# Reading a nanobody interface, mutation by mutation

The target was a bacterial SRPBCC domain-containing protein, shown here as what may be a single domain: MLEIAHRIGIKAPVAQVYQALATPEGVAGWWTEETDGDRHPGGILQLRFTANGEDRGAMQMKLRELQPSSLVLWEVLARPPEWTGTHIRFALHQEGEYSIVLFTHDGWGERAEFIRHCNTKWAMFLMSLKSLLETGSGQPSPRDIKIDEWN

The starting binder was a nanobody (VHH) of 126 residues: QVQLVESGGGLVQAGGSLRLSCAASGNIIFLFTMGWYRQTPGSQRELVATIRRILGGPAGNTNYVDSVKGRFTISGDNAKNTVYLQMSSLKPEDTAVYYCNLAVVRVRGSEEENYWGQGTQVTVSS

Structure prediction before any mutation:
Amino acid sequence: MLEIAHRIGIKAPVAQVYQALATPEGVAGWWTEETDGDRHPGGILQLRFTANGEDRGAMQMKLRELQPSSLVLWEVLARPPEWTGTHIRFALHQEGEYSIVLFTHDGWGERAEFIRHCNTKWAMFLMSLKSLLETGSGQPSPRDIKIDEWN
Amino acid sequence: QVQLVESGGGLVQAGGSLRLSCAASGNIIFLFTMGWYRQTPGSQRELVATIRRILGGPAGNTNYVDSVKGRFTISGDNAKNTVYLQMSSLKPEDTAVYYCNLAVVRVRGSEEENYWGQGTQVTVSS
């Protein structure tokens, strides 16, 4: 079973990193501007990615675990088909002046090329998260860098 | 419920400077926009400047209306939910009531929530 994994350090209090991951307005600051939904365990986060005015589909994430300043776990409920049933995990801890984010996206079936695309995009959006928290400005969709015709 | 309190308005000669302050309190969510709008009698409120804010964190992107660019600077206090408008090279046409705004923009299925202060008068004499 394949997974995407990243480690990134963010010079911001871990509680702020948690809020950027655990709230819809926080997620809108680094991943996609079209984010809305709940902020409680068991709730639903809804997200949309659009390119050139085209709707690329709505994602739904179940907020499986929300442990303040420690863990955010999403389960993908809908869209895209390759993501459905996968899990996205942000585990947080402090190392000196850095809040460390240990990111995983696992549960993938076999589609090696699409996983490679998502691996690059996840790295870019984690840098967007870092920028949001360190400078006050992220680069969420639709302002993210496009890397190929899939985004 | 969010409350905004403006201060710093007044009377000033053309070419002079003023600094407006706006303190926000209440139930403020993690990511929001603060800004300044101005209004003259008989007109709608117009945007002056905005700044992206993280609750208790660094201030982000700023925007200005063209007529104040290079003369006005919006800034935020990282430790407080306070925003400032430094106004320089003031002109008589800058005379208006200045209102502080806090906005929460929600994309899907949402109402845009806007909170306004009571306003502070700025009068620029020729």
């Amino acid at each position: 079973m394949l997974e995407i994994a990243h480690r990134i350090g963010i010079k911001a209090p871990v509680a702020q990193v948690y809020q950027a991951l655990a709230t819809p307005e926080g997620v809108a600051g680094w991943w996609t501007e079209e984010t809305d939904g709940d902020r409680h365990p068991g709730g639903i986060l809804q997200l949309r990615f659009t390119a050139n005015g085209e709707d690329r589909g709505a994602m739904q994430m179940k907020l499986r675990e929300l442990q303040p300043s420690s863990l955010v776990l999403w389960e993908v409920l809908a869209r895209p088909p390759e993501w459905t049933g996968t899990h996205i995990r942000f585990a947080l801890h402090q190392e000196g002046e850095y809040s460390i984010v240990l990111f995983t996206h696992d549960g993938w079936g076999e589609r090696a090329e699409f996983i490679r695309h998502c691996n690059t995009k996840w790295a870019m959006f984690l840098m967007s998260l870092k920028s949001l928290l360190e400078t006050g400005s992220g680069q969420p969709s639709p302002r993210d860098i496009k890397i190929d015709e899939w985004n | 419920q969010v409350q905004l309190v403006e201060s710093g308005g007044g009377l000033v000669q053309a070419g002079g400077s003023l600094r407006l302050s706006c303190a926000a309190s209440g139930n403020i969510i993690f990511l929001f926009t603060m800004g300044w709008y101005r209004q003259t009698p008989g007109s709608q409120r117009e945007l002056v400047a905005t700044i992206r804010r993280i609750l208790g964190g660094p201030a982000g992107n700023t925007n200005y209306v063209d007529s104040v660019k290079g003369r006005f600077t919006i800034s935020g206090d990282n430790a407080k939910n306070t925003v400032y408008l430094q106004m320089s090279s003031l002109k008589p046409e800058d005379t208006a009531v200045y209102y502080c705004n806090l906005a929460v923009v929600r994309v899907r299925g949402s109402e845009e929530e806007n909170y306004w202060g009571q306003g502070t008068q700025v009068t620029v004499s020729s």

The site on the target included helical residues (Gln16, Gln19, Ala20, Glu25, Gly26 and Leu132 to Thr135), the strand residue Asp36, and loop residues such as Glu34, Arg48, Asp55 and Ser137. Numbering runs sequentially along each chain and follows no antibody scheme.

All structures and binding effects here are model predictions, and experiments might show something different. Each step made one mutation in the best design so far, called the reference.

## 1. I29S

I29S put a small polar side chain in place of the binder's Ile29, in CDR1, which lay against the target's Glu25. The predicted strength of binding persisted, and the starting design remained the reference. Ser29 formed a hydrogen bond with Glu25, which may have made up for the lost nonpolar bulk.

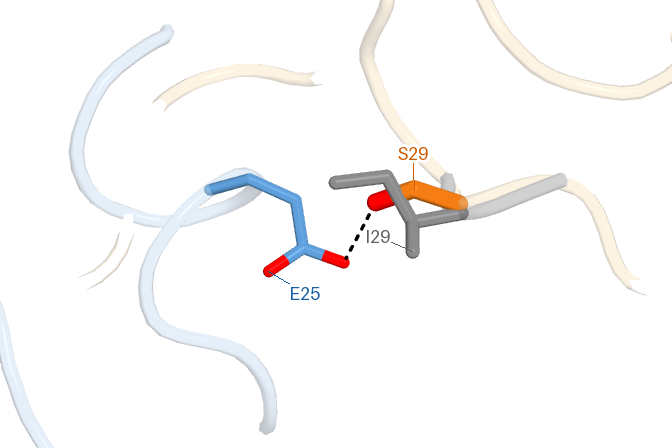
I29S beside the target's Glu25, with the old side chain in gray, the new one in orange and target residues in blue. Throughout, dashed lines are the polar contacts of just the one model drawn; the text counts only contacts that most of the models share.

## 2. V107R

V107R introduced a long, positive side chain at Val107 in CDR3, which rested on the target's Glu34. With it in place, the binder underperformed the reference in the predictions. No reliable bound arrangement emerged, so its contacts were unknown. An acidic neighbor does not guarantee a salt bridge, and arginine may have been too long to fit.

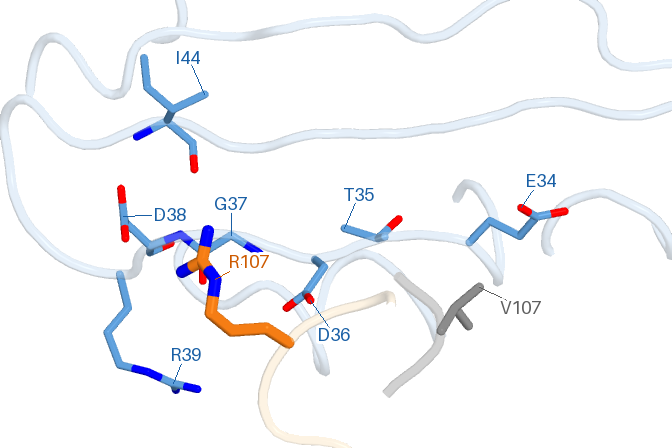
V107R laid onto the earlier design's pose, with the target's Glu34 to Arg39 and Ile44.

## 3. G56T

G56T added a branched side chain to Gly56 in CDR2, whose backbone hydrogen-bonded to the target's Gln16. The prediction placed the variant far below the reference. It could not be positioned on the target with confidence. Glycine allows backbone angles that threonine disfavors, and the loop may have needed them here.

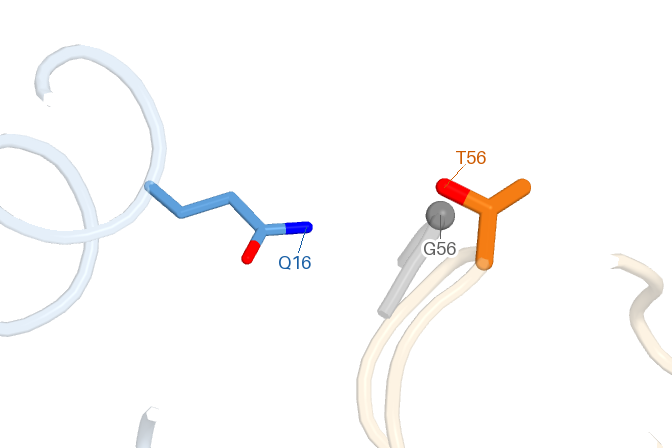
G56T with the target's Gln16.

## 4. P58R

P58R replaced Pro58 in CDR2, whose ring lay on the target's Thr135. This variant was predicted to bind the target much worse. Its placement was uncertain, but arginine plausibly removed both a compact contact and the backbone restraint that proline gives a loop.

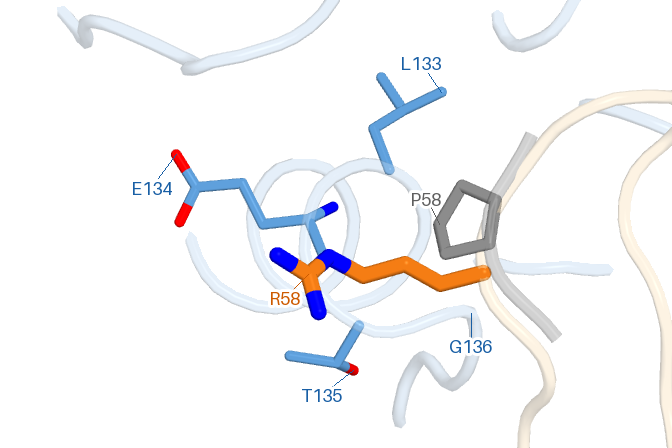
P58R with the target's Leu133, Glu134, Thr135 and Gly136.

## 5. A59P

A59P changed the next CDR2 residue, Ala59, which only grazed the target's Thr135 and Gly136. With proline in place, predicted binding was about the same as for the reference, and the mutation was not kept. Pro59 brushed the same residues, suggesting that this peripheral position accepted a stiffer backbone without benefiting from it.

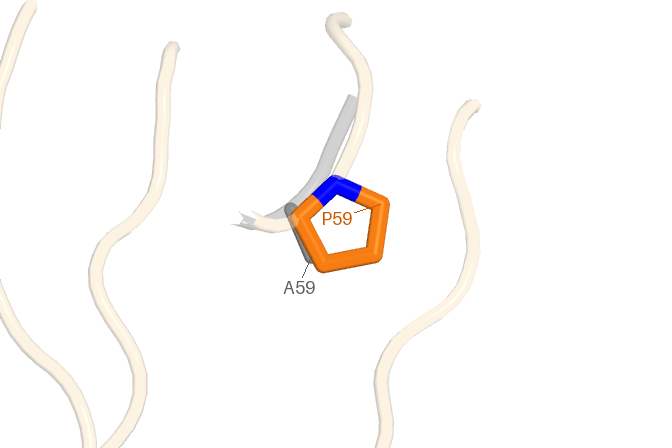
A59P, with no target residue close enough to be drawn.

## 6. R108H

R108H shortened Arg108 in CDR3, which hydrogen-bonded to the target's Gln46 and sat near the likewise positive Arg48. The computed strength of binding held steady, and the reference was unchanged. His108 lay against the target's Asp36 instead, while the binder's Val107 gained contact with the target's Thr35. New packing and relief from charge repulsion may have balanced the lost hydrogen bond.

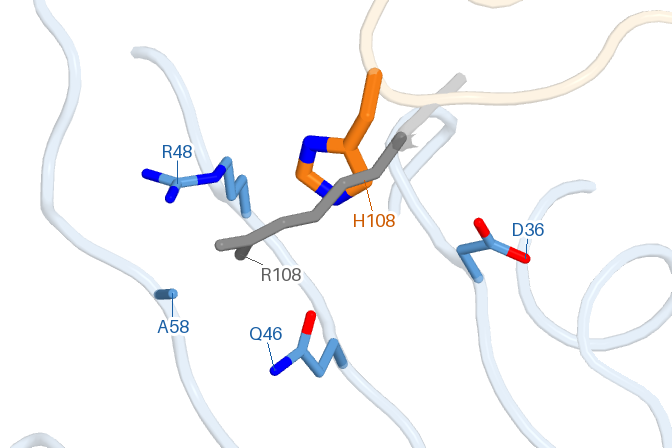
R108H with the target's Asp36, Gln46, Arg48 and Ala58.

## 7. E113Y

E113Y exchanged an acid for an aromatic residue at Glu113 in CDR3, which had no consistent contact with the target. With tyrosine in place, the binder outperformed the reference in the predictions and became the new reference, so later steps all carried E113Y.

Tyr113 made no consistent contact either, leaving the gain without a direct explanation. Removing a negative charge may have helped near an acidic surface, or the loop may have settled differently. In this design, the binder's Arg108 formed a salt bridge with the target's Glu34.

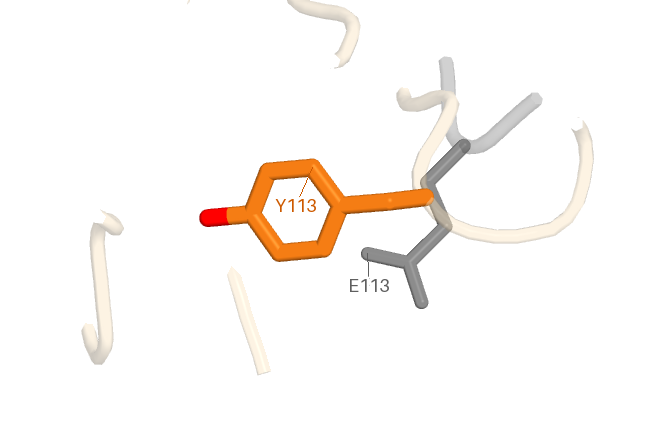
E113Y, with no target residue near enough to be shown.

## 8. I29G

I29G removed the side chain with which the binder's Ile29 met the target's Glu25. The modelling put this variant far below the reference.

Gly29 scarcely reached Glu25. The binder's Asn61, a framework residue, lost its backbone hydrogen bond to the target's Ser137, and Arg108 lost its salt bridge to Glu34 and moved away from the target's Arg48. The binder's Gly56 regained a backbone hydrogen bond to Gln16, absent in the reference. Such scattered changes suggested that position 29 helped seat the whole binder.

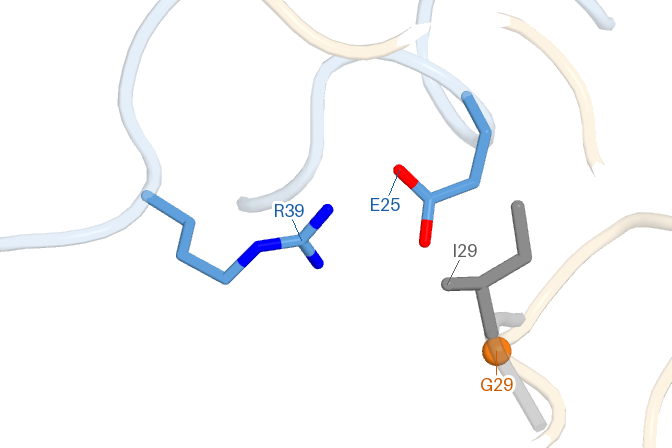
I29G with the target's Glu25 and Arg39.

## 9. F30Y

F30Y added a hydroxyl to Phe30 in CDR1. This residue nestled against the target's Gln16, Gln19, Ala20, Glu25 and Gly26, and its backbone hydrogen-bonded to Glu25. The variant was predicted to bind much worse, and no dependable complex was obtained. The closely surrounded ring probably had neither room nor a partner for a polar group at its tip.

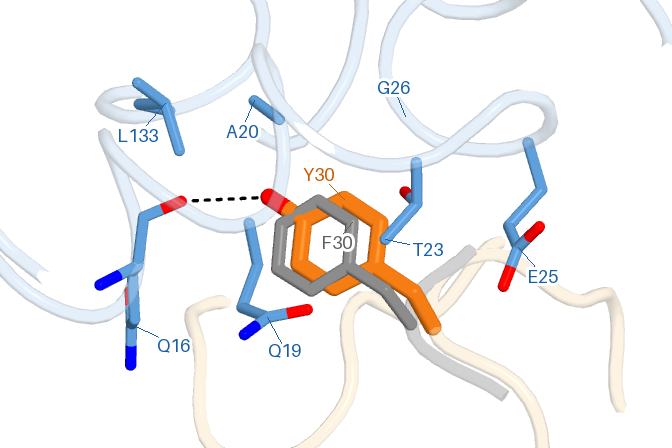
F30Y with the target's Gln16, Gln19, Ala20, Thr23, Glu25, Gly26 and Leu133.

## 10. I29F

I29F placed an aromatic ring where the binder's Ile29 touched the target's Glu25. With it in place, predicted binding was weaker than for the reference. Phe29 still lay on Glu25, but the binder's Phe30 no longer packed against that residue, and Arg108 lost its salt bridge to Glu34. The larger ring may have nudged its neighbor out of position.

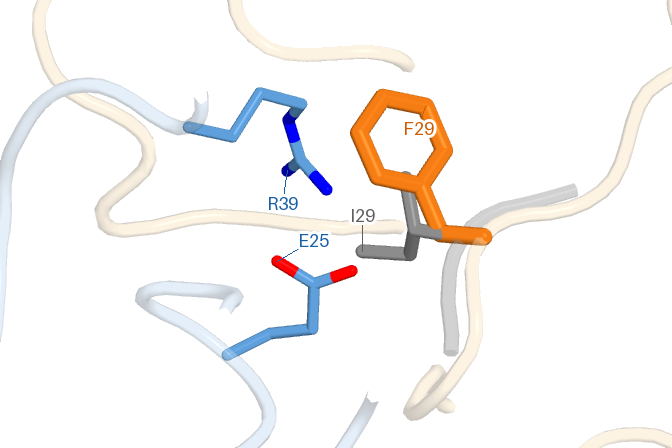
I29F with the target's Glu25 and Arg39.

## 11. G57F

G57F put a bulky side chain on Gly57 in CDR2, which made only glancing contact with the target's Gln16. The predicted strength of binding shrank sharply, and the bound geometry was left unresolved. As at Gly56, the loop may have depended on glycine's flexibility or small size. Having little contact did not make this position free to change.

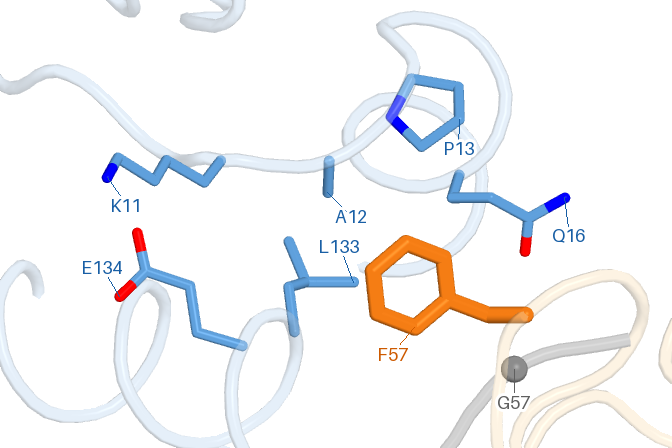
G57F with the target's Lys11, Ala12, Pro13, Gln16, Leu133 and Glu134.

## 12. F30H

F30H substituted a smaller, polar ring for the binder's Phe30, which sat among the target's Gln16, Gln19, Ala20, Glu25 and Gly26. With histidine in place, the binder was predicted to underperform the reference by a wide margin. Again there was no trustworthy placement. Since both a larger and a smaller polar ring fared badly, the site seemed to require phenylalanine's shape and nonpolar surface.

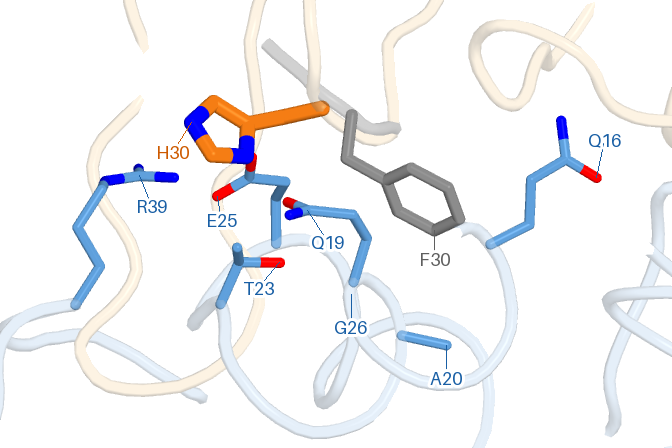
F30H laid onto the earlier design's pose, with the target's Gln16, Gln19, Ala20, Thr23, Glu25, Gly26 and Arg39.

## 13. L31E

L31E introduced an acid at Leu31 in CDR1, which rested against the target's Glu25. The computation placed it far below the reference and gave no convincing bound structure. Glutamate probably cost a hydrophobic contact while bringing two negative charges together.

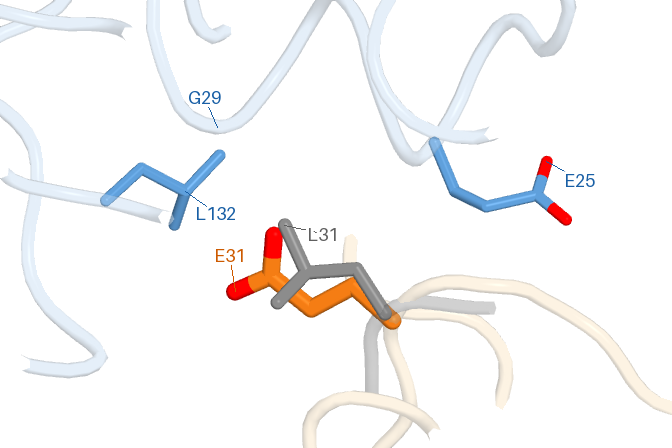
L31E with the target's Glu25, Gly29 and Leu132.

## 14. I29D

I29D put a short acidic side chain in place of the binder's Ile29, also against the target's Glu25. This variant was predicted to bind worse than the reference. Asp29 kept the contact but set its negative charge close to that of Glu25, and Arg108's salt bridge to Glu34 disappeared. Repulsion was a likely contributor, although uncharged replacements had also disrupted that bridge.

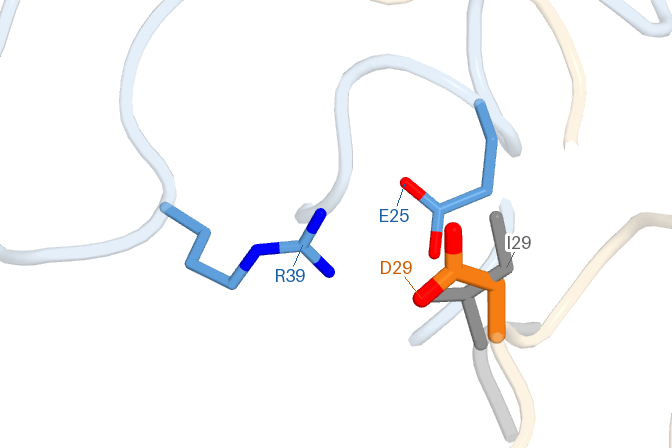
I29D with the target's Glu25 and Arg39.

## 15. I54M

I54M replaced the branched Ile54 in CDR2, which touched the target's Leu132, with a longer, unbranched side chain. With methionine in place, predicted binding was stronger than for the reference, and this design took over as the reference. Met54 lay against both Leu132 and Leu133. Its reach and flexibility probably let it cover more of this hydrophobic patch.

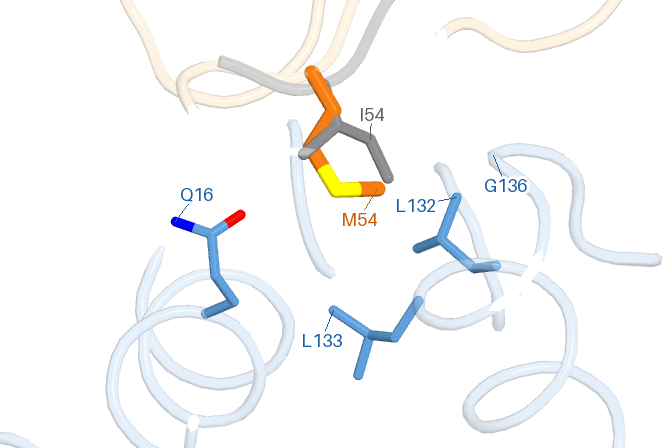
I54M with the target's Gln16, Leu132, Leu133 and Gly136.

## 16. I29S

I29S was tried again, now alongside E113Y and I54M, with the binder's Ile29 still resting on the target's Glu25. The predicted strength of binding fell, and the reference stood.

Ser29 touched Glu25 without the hydrogen bond seen in step 1, and the binder's Arg108 lost its contacts with the target's Glu34 and Arg48. The starting design had no Glu34 salt bridge to lose, which may explain why serine was tolerated there. A mutation's effect can depend on the rest of the sequence.

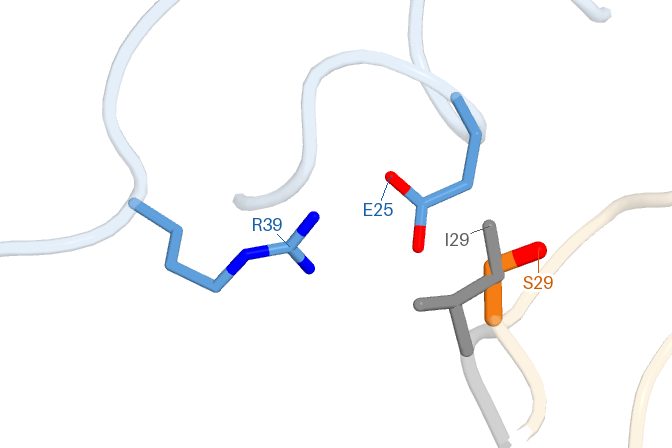
I29S with the target's Glu25 and Arg39.

## What this target wants from a binder

The best design overall carried E113Y and I54M: QVQLVESGGGLVQAGGSLRLSCAASGNIIFLFTMGWYRQTPGSQRELVATIRRMLGGPAGNTNYVDSVKGRFTISGDNAKNTVYLQMSSLKPEDTAVYYCNLAVVRVRGSEEYNYWGQGTQVTVSS

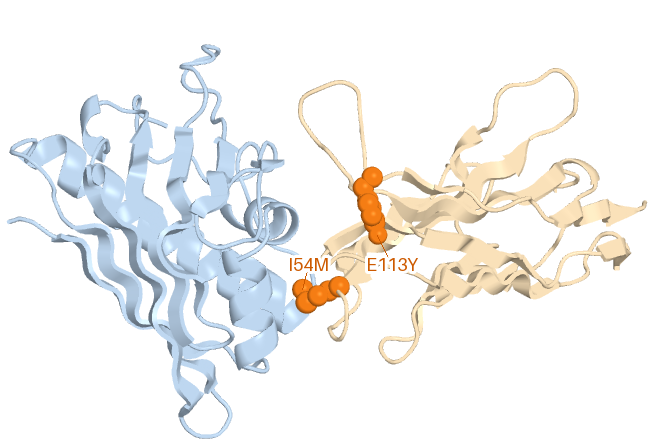
The whole final complex, with the target in pale blue, the binder in pale orange and the side chains that differ from the start as orange spheres.

This design was predicted to bind far better than the starting one, although its modelled interface was only moderately certain.

In CDR1, the predictions favored nonpolar side chains around the target's Glu25. They preferred Phe30 to either polar ring, and Leu31, which in the final model also reached the target's Leu132, to an acid. They favored isoleucine at position 29, where every replacement made after E113Y broke the distant salt bridge to Glu34.

In CDR2, they favored a flexible hydrophobe, Met54, against the target's Leu132 and Leu133, with Gly56, Gly57 and Pro58 left intact. The backbone of the binder's Leu55 bonded to the target's Gln16, and the framework's Asn61 bonded to Ser137, though neither was varied.

In CDR3, they favored compact Val107, finally resting on the target's Asp36, and tyrosine over glutamate at position 113. Arg108 formed salt bridges with the target's Glu34 and Asp55 despite lying against Arg48, although histidine had done about as well in the starting design.

The changes to avoid, according to the predictions, were acids beside the target's Glu25, polar rings at binder position 30, larger residues at the CDR2 glycines, and arginine at position 58 or 107.